# Shaping an antibody Fv against YjdB

A tryptophan on a β-strand is the landmark of this site on YjdB, an uncharacterized protein from *Bacillus subtilis*. An arginine lies two positions before it, and other strands contribute a phenylalanine, threonines and lysines.

Target sequence: HEINSTPTEVKNISISPTHVIKIQDYNLPLKVGETYSVKNNSATRYWTDNQKVAEVDQNGLVTAKSKGKATITLFKGTAVFGKVYVTVY

Starting Fv: VH: EVQLVQSGAEVKKPGESLKISCKGSGYTSNPYEIGWVRQMPGKGLEWMGDIYMKTSSTTYSEKFKVQVTISADKSISTAYLQWSSLKASDTAMYYCARFQFPENDIDVVVAAYWGQGTLVTVSS VL: DIVMTQTPLSLSVTPGQPASISCRSSQSLLDDDGNNHLHWYLQKPGQSPQLLIYKASNRFSGVPDRFSGSGSGTDFTLKISRVEAEDVGVYYCSQTATEHVTFGQGTKVEIK

Co-folded model of the target and the binder:
């Protein structure tokens, strides 16, 4: 099992130190009324801290509602997977 | 002001079913999940899985995935942990915890609030 | 799953003296935006766990400033500058970097 073979070697490899698996946060400027998809296939849910400025649906579609700032959080289960800093102008 | 109140202690026999509950109270706009954590007698904490109350979406630890069912009734702000057939090895303290952003920090999720625990004893 | 390893597993401290607990993770908990997804909890005897430190070094609301956290990546430390009787219990590090939450084995702190 662990003595040889490629499948065993894959399971038995030393884990390389890596960063938390997430997307890097980014800025998203939108005009009032614009939509933009922040969908990521690894994300399981989306949340906005300011739905009056920017809404996000369960599929990751952001709708700019009014001028201001909102932060969209992408989650993978409990883990914070990414953030999108929306500025609506 | 966030509180999690769990159902009372249970004494069961092997093969019996069981459903324990965790009822949340206190307002928050912070997004959260309810997670279940096992602590066997004299042992450490083991995360079992969690549920997003809004959609009932669950994530399970591989160890517990086929052993328990996590569910919720959002109308009464209650999460459940359920066994179809208990084993003596299920004897443990079971905590629920609310996984959310800590305070105003949106970079991470933490187990910010914990229930009082439900002791489950399974013996012949 | 990310394995969290604490040392020591048990610590006996004279009241008023400092204590230090180490936590190592099998993978880096540092994300590309510079945040460590590492947290510390205390479970006092007969009680539920309570959050002490989040994001490696931030004290949660109500936690005394004698508790401090440090470290990054895979190596983290919790320090208690002057241990008091109310600090006895089991300390756990935990990560929320992935969808599968894990805890260290715990470090039992006692007063001698």
């Amino acid at each position: 099992h662990e003595i040889n073979s490629t499948p065993t070697e894959v399971k038995n490899i030393s884990i390389s130190p890596t960063h938390v698996i997430k997307i890097q946060d980014y800025n998203l400027p939108l005009k009032v009324g614009e939509t933009y998809s922040v969908k990521n296939n690894s994300a399981t849910r989306y949340w906005t801290d300011n739905q009056k400025v920017a809404e996000v649906d369960q599929n990751g579609l952001v709708t700019a509602k009014s001028k201001g700032k909102a932060t969209i959080t992408l989650f993978k289960g409990t883990a914070v997977f990414g953030k999108v800093y929306v500025t609506v102008y | 002001e966030v509180q999690l109140v769990q159902s009372g202690a249970e004494v069961k026999k092997p093969g019996e079913s069981l459903k324990i509950s965790c009822k949340g109270s206190g307002y928050t706009s912070n997004p959260y999940e309810i997670g279940w954590v096992r602590q066997m007698p004299g042992k450490g904490l083991e995360w079992m899985g969690d549920i997003y109350m809004k959609t009932s979406s669950t994530t399970y630890s591989e160890k517990f995935k086929v052993q328990v069912t996590i569910s919720a009734d959002k109308s009464i702000s209650t999460a459940y942990l359920q066994w179809s057939s208990l084993k003596a090895s299920d004897t443990a303290m079971y905590y629920c915890a609310r996984f959310q952003f800590p305070e105003n920090d949106i970079d991470v999720v933490v187990a910010a609030y914990w229930g009082q625990g439900t002791l489950v004893t399974v013996s012949s | 799953d990310i394995v969290m390893t604490q040392t020591p597993l048990s610590l006996s401290v004279t009241p008023g003296q400092p204590a230090s607990i180490s936590c190592r993770s099998s993978q880096s908990l540092l994300d590309d935006d510079g945040n460590n997804h590492l947290h510390w909890y205390l479970q006092k005897p007969g009680q539920s766990p309570q959050l002490l430190i989040y994001k490696a070094s931030n004290r949660f609301s109500g936690v005394p400033d004698r508790f401090s956290g440090s470290g990054s990546g895979t190596d983290f430390t919790l320090k208690i500058s002057r241990v008091e009787a109310e600090d006895v219990g089991v300390y756990y590090c935990s990560q929320t970097a992935t969808e599968h939450v894990t805890f260290g084995q715990g470090t039992k702190v006692e007063i001698k």

All structures here are predictions, and each verdict on binding is computed from the modelled interface, not measured. Numbering runs sequentially along each chain. Antibody residues carry the label VH or VL, and unlabelled residues belong to the target.

In the starting design, VH Pro31 and VH Phe101 lie against Trp47 and Phe75. VH Glu33 forms a salt bridge with Arg45, as does VH Asp107 with Lys83, while CDR-L1 follows the target loop around Val20. Each mutant is made from, and compared with, the baseline, meaning the best design so far.

## VH Ser29Trp

VH Ser29, in CDR-H1, only grazes Trp47. With tryptophan here, the model finds binding about as likely as before, and the baseline stands. The new ring does rest against Trp47, but VH Ile106 loses Thr71 and the VL contacts are reshuffled, so gains and losses may cancel.

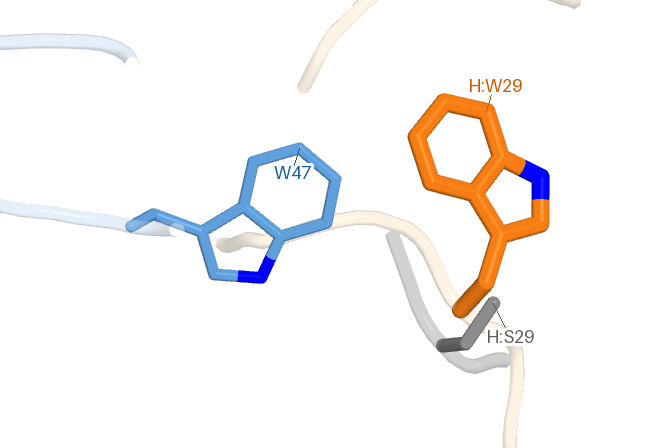
VH Ser29Trp beside Trp47, with the old side chain in gray, the new one in orange and the target in blue. In every panel, a dashed line is a polar contact in that particular model; the text follows the consensus of the predictions, so the two can differ.

## VH Ser57Asn and VH Ile106Leu

VH Ser57, in CDR-H2, has no consistent partner, while VH Ile106, in CDR-H3, touches Thr71 and Lys83. The mutant is slightly more likely to bind, by the model, and becomes the baseline.

The longer VH Asn57 hydrogen-bonds to the backbone of Thr44. VH Leu106 meets Trp47 and bonds through its own backbone to Lys83. Either change could account for the small gain.

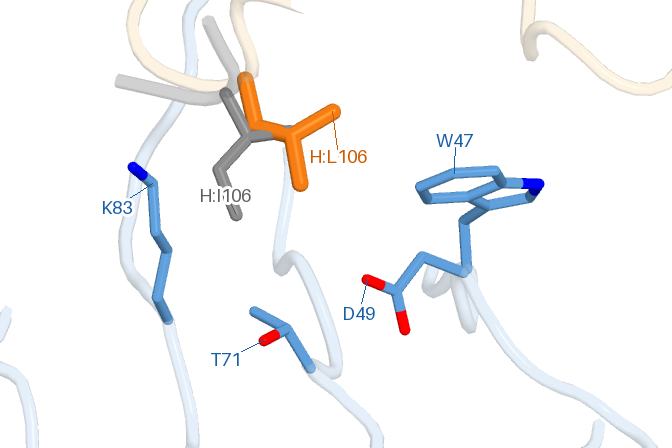
VH Ile106Leu with Trp47, Asp49, Thr71 and Lys83.

## VH Glu33Leu, VL Asp31Gln and VL Thr98Trp

VH Glu33, in CDR-H1, pairs with Arg45 and touches Gly77. VL Asp31, in CDR-L1, contacts Val20 and Lys22, and VL Thr98, in CDR-L3, brushes Thr78 and Ala79. The predicted likelihood of binding hardly moves, so none of the changes is kept.

The pose shifts, with VH Leu33 against Arg45 and Trp47, VL Gln31 against Lys22, and VL Trp98 covering Thr6 and Thr18 to Val20. VH Asp50 takes over the salt bridge to Arg45, perhaps compensating for the missing glutamate.

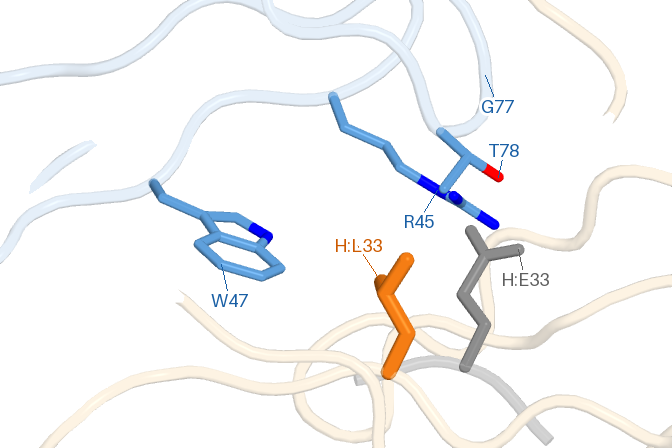
VH Glu33Leu with Arg45, Trp47, Gly77 and Thr78.

## VH Leu106Thr and VL Asp31Tyr

VH Leu106 engages Trp47 and Lys83, and VL Asp31 lies against Val20 and Lys22. The model rates this mutant about as likely to bind as the baseline, which remains.

VH Thr106 keeps both partners and adds a hydrogen bond to Lys83, while VL Tyr31 bonds to the Val80 backbone. Losing the salt bridge from VL Asp33 to Lys22, along with some packing, may offset these additions.

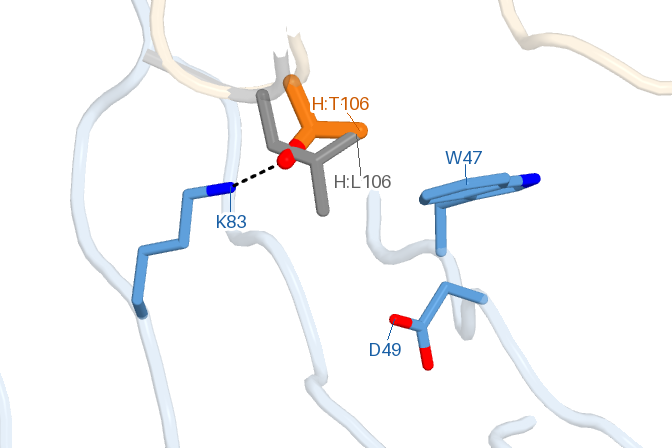
VH Leu106Thr with Trp47, Asp49 and Lys83.

## VH Tyr32Gln

VH Tyr32, in CDR-H1, makes only a glancing contact with Arg45. Glutamine leaves the Fv less likely to bind in the model, and is dropped.

VH Gln32 finds no stable partner, and on the other chain VL Glu99 loses a salt bridge to Lys76. Direct contacts explain little here; the aromatic ring may support the shape of the binding loops.

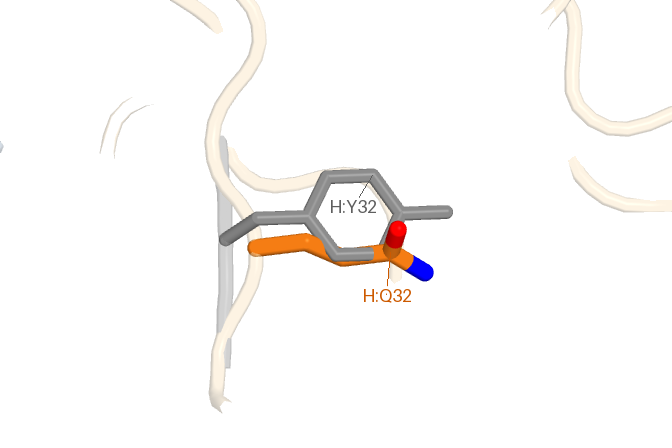
VH Tyr32Gln, with no target residue near enough to be drawn.

## VL His37Arg

VL His37, in CDR-L1, has no lasting contact with the target. Arginine makes binding slightly more likely, by the model, and joins the baseline.

VL Arg37 lies against Ile21 and Val80 and hydrogen-bonds to the Val80 backbone. Reach probably matters more than charge: the long side chain can cross nonpolar residues and still donate a hydrogen bond.

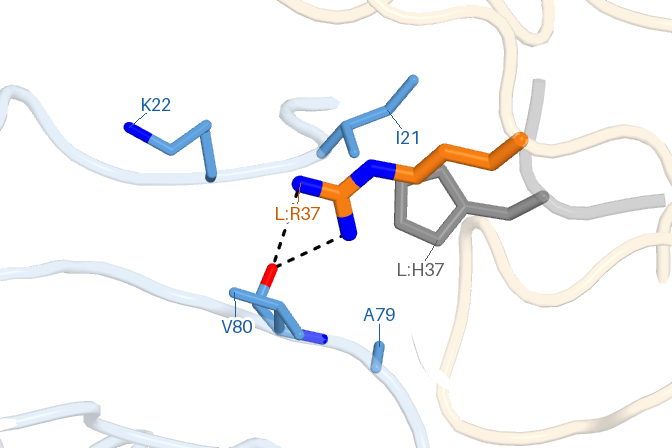
VL His37Arg with Ile21, Lys22, Ala79 and Val80.

## VH Ser29Phe, VH Asn57Asp and VH Val109Ser

VH Ser29 skims Trp47, VH Asn57 bonds to the Thr44 backbone, and VH Val109, in CDR-H3, sits against Phe75 and Thr78. By the model, this mutant is far less likely to bind, and it is discarded.

No reliable pose emerges, so new contacts cannot be read. Placing a polar serine against Phe75 is a plausible cost, but the three changes cannot be separated here.

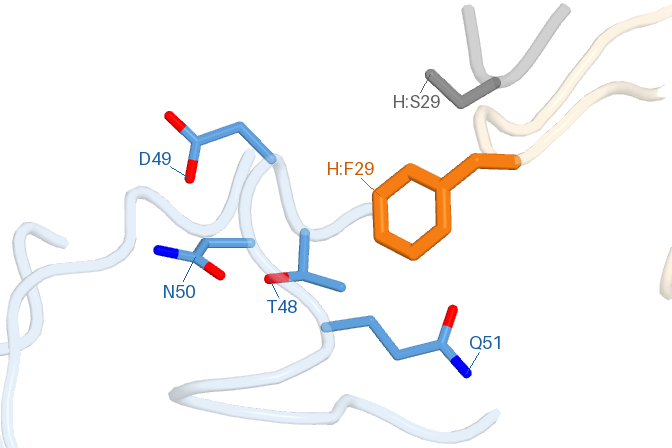
VH Ser29Phe with Thr48, Asp49, Asn50 and Gln51.

## VH Pro31Leu, VH Phe99Gln and VH Phe101Glu

VH Pro31 rests on Trp47 and Phe75. In CDR-H3, VH Phe99 covers Thr78, and VH Phe101 spans Trp47, Thr73 and Phe75. Binding becomes far less likely in the prediction, and the baseline holds.

The model cannot place this Fv with confidence. Exchanging two aromatic rings for polar side chains probably dismantles the nonpolar centre of the interface, although losing the rigid proline may contribute.

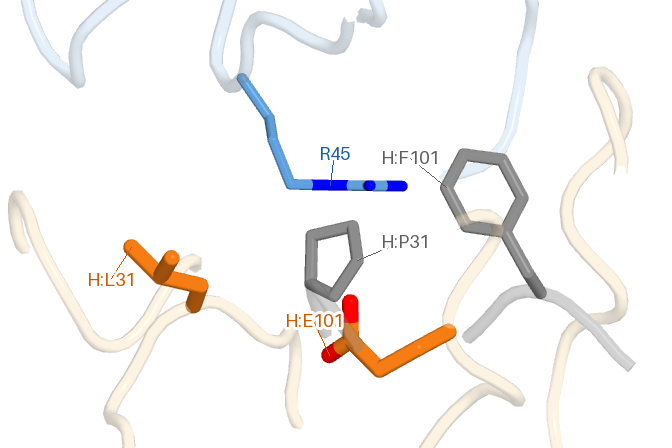
VH Phe101Glu and VH Pro31Leu with Arg45, the old binder overlaid on the new pose.

## VH Ser29Phe and VL Arg37Tyr

VH Ser29 sits at the fringe of Trp47, while VL Arg37 holds Ile21 and Val80. The model judges the mutant less likely to bind, so neither change is retained.

VH Phe29 still scarcely reaches Trp47. VL Tyr37 hydrogen-bonds to Lys22 but gives up the arginine's contacts. That loss is the likelier cause, since a bulky tryptophan was tolerated at VH position 29.

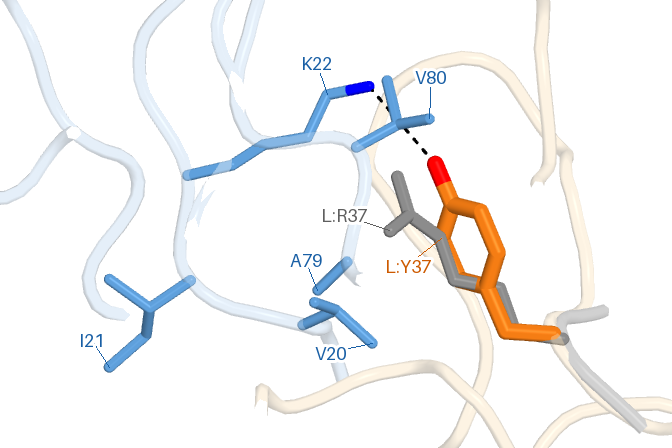
VL Arg37Tyr with Val20, Ile21, Lys22, Ala79 and Val80.

## VH Glu33Phe, VH Pro102Leu and VL Thr98Ser

VH Glu33 forms its salt bridge with Arg45 and touches Gly77. VH Pro102, in CDR-H3, has no regular partner, and VL Thr98 grazes Thr78 and Ala79. Together the changes make the Fv more likely to bind, by the model, and all three enter the baseline.

VH Phe33 nestles against Arg45, Phe75 and Thr78, while VH Asp50 assumes the salt bridge. The other two new residues make little or no contact. The VH Leu33 mutant showed the same salt-bridge transfer without a gain, which suggests that the ring's packing helps, though no mutant isolates it.

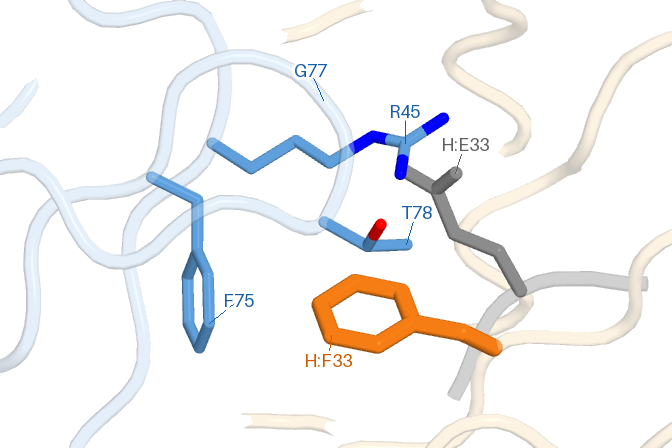
VH Glu33Phe with Arg45, Phe75, Gly77 and Thr78.

## VL Ser28Gln, VL Ser98Ile and VL Glu99Ser

VL Ser28, in CDR-L1, bonds to the Thr18 backbone. In CDR-L3, VL Ser98 brushes Lys76 and Ala79, and VL Glu99 leans on Lys76. The modelled chance of binding is essentially unchanged, and the baseline stays.

VL Gln28 preserves the hydrogen bond and reaches His19, VL Ile98 remains peripheral, and VL Ser99 still meets Lys76. The glutamate's charge therefore seems dispensable.

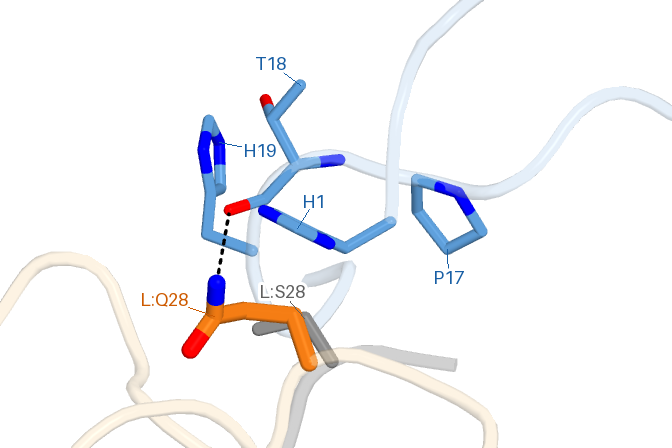
VL Ser28Gln with His1, Pro17, Thr18 and His19.

## VL Leu29Trp

VL Leu29, in CDR-L1, lightly touches Val20. Tryptophan leaves predicted binding about equally likely and is not adopted. Its ring settles against His19, but VL Ser28 loses its bond to Thr18 and VH Leu106 leaves Trp47, apparently an even trade.

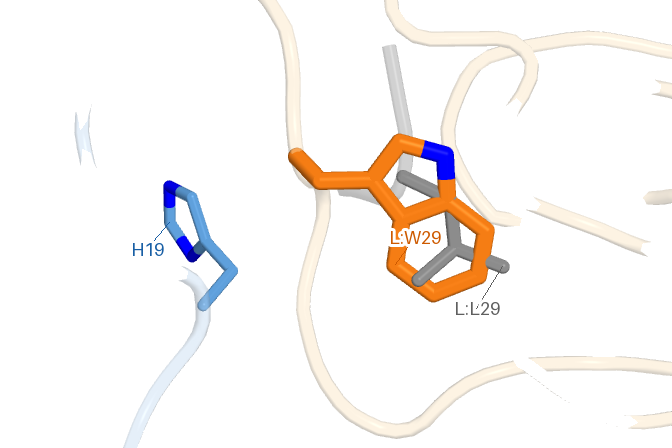
VL Leu29Trp beside His19, the old binder overlaid on the new pose.

## VH Asn57Asp

In the current baseline, VH Asn57 lies against Arg45 and hydrogen-bonds to it. The model sees no real difference in the likelihood of binding, so asparagine stays.

VH Asp57 gains a salt bridge to Arg45, which may add little because VH Asp50 already pairs with that charge. This tolerance casts further suspicion on VH Val109Ser in the earlier triple mutant, although the baseline differed.

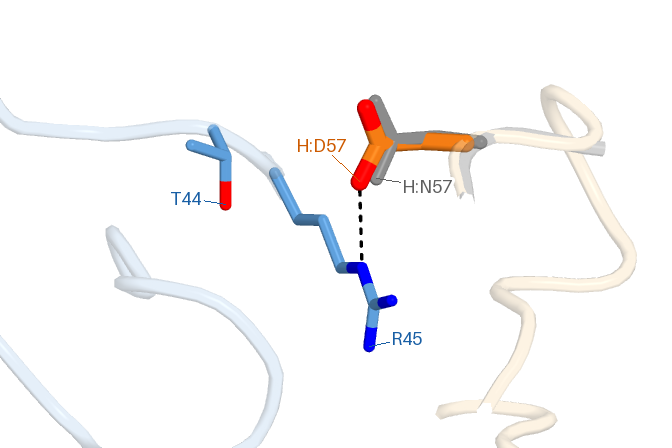
VH Asn57Asp with Thr44 and Arg45.

## VH Asn30Ser

VH Asn30, in CDR-H1, just reaches Trp47. With serine, the Fv is about as likely to bind in the model, and the baseline is unchanged. Serine's contact is equally faint, suggesting that neither side chain contributes much.

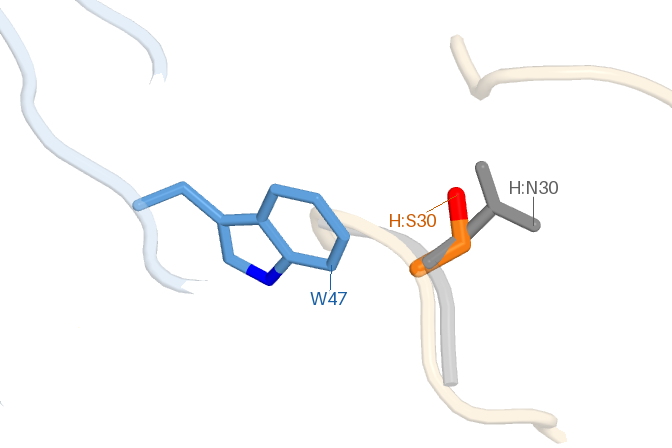
VH Asn30Ser beside Trp47.

## What YjdB wants from a binder

The best design combines VH Glu33Phe, VH Ser57Asn, VH Pro102Leu, VH Ile106Leu, VL His37Arg and VL Thr98Ser. By the model, it is far more likely to bind than the starting Fv, and its interface is confidently predicted.

Final Fv: VH: EVQLVQSGAEVKKPGESLKISCKGSGYTSNPYFIGWVRQMPGKGLEWMGDIYMKTSNTTYSEKFKVQVTISADKSISTAYLQWSSLKASDTAMYYCARFQFLENDLDVVVAAYWGQGTLVTVSS VL: DIVMTQTPLSLSVTPGQPASISCRSSQSLLDDDGNNRLHWYLQKPGQSPQLLIYKASNRFSGVPDRFSGSGSGTDFTLKISRVEAEDVGVYYCSQTASEHVTFGQGTKVEIK

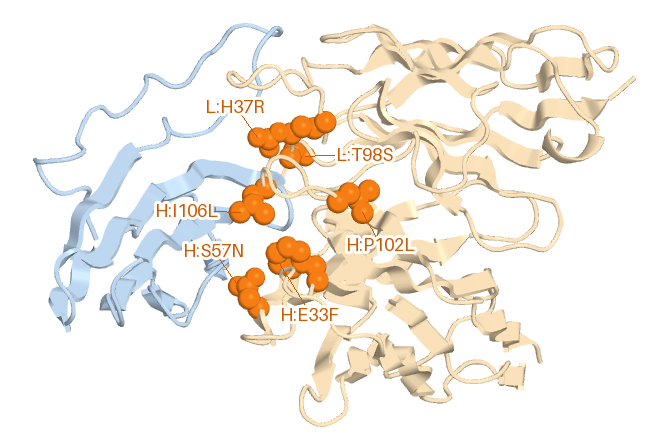
The final complex, with the target in pale blue, the binder in pale orange and side chains that differ from the start as orange spheres.

The predictions favor a nonpolar cover over Trp47, Phe75 and Thr78, supplied by phenylalanines at VH positions 33, 99 and 101, together with VH Pro31, VH Leu106 and VH Val109. Around it, they favor acidic partners for basic residues: VH Asp50 for Arg45, supported by hydrogen bonds from VH Asn57, and VH Asp107 for Lys83. On the VL side, the preferred design bonds to the target backbone, at Thr18 and Val20 through VL Ser28 and VL Leu30, and at Val80 through the long VL Arg37.

The predictions argue against polar replacements at VH positions 99, 101 and 109, although these were tried only alongside other changes. They also favor keeping VH Tyr32, despite its slight contact. Extra bulk at the rim, or a second acid beside Arg45, adds contacts without making modelled binding more likely.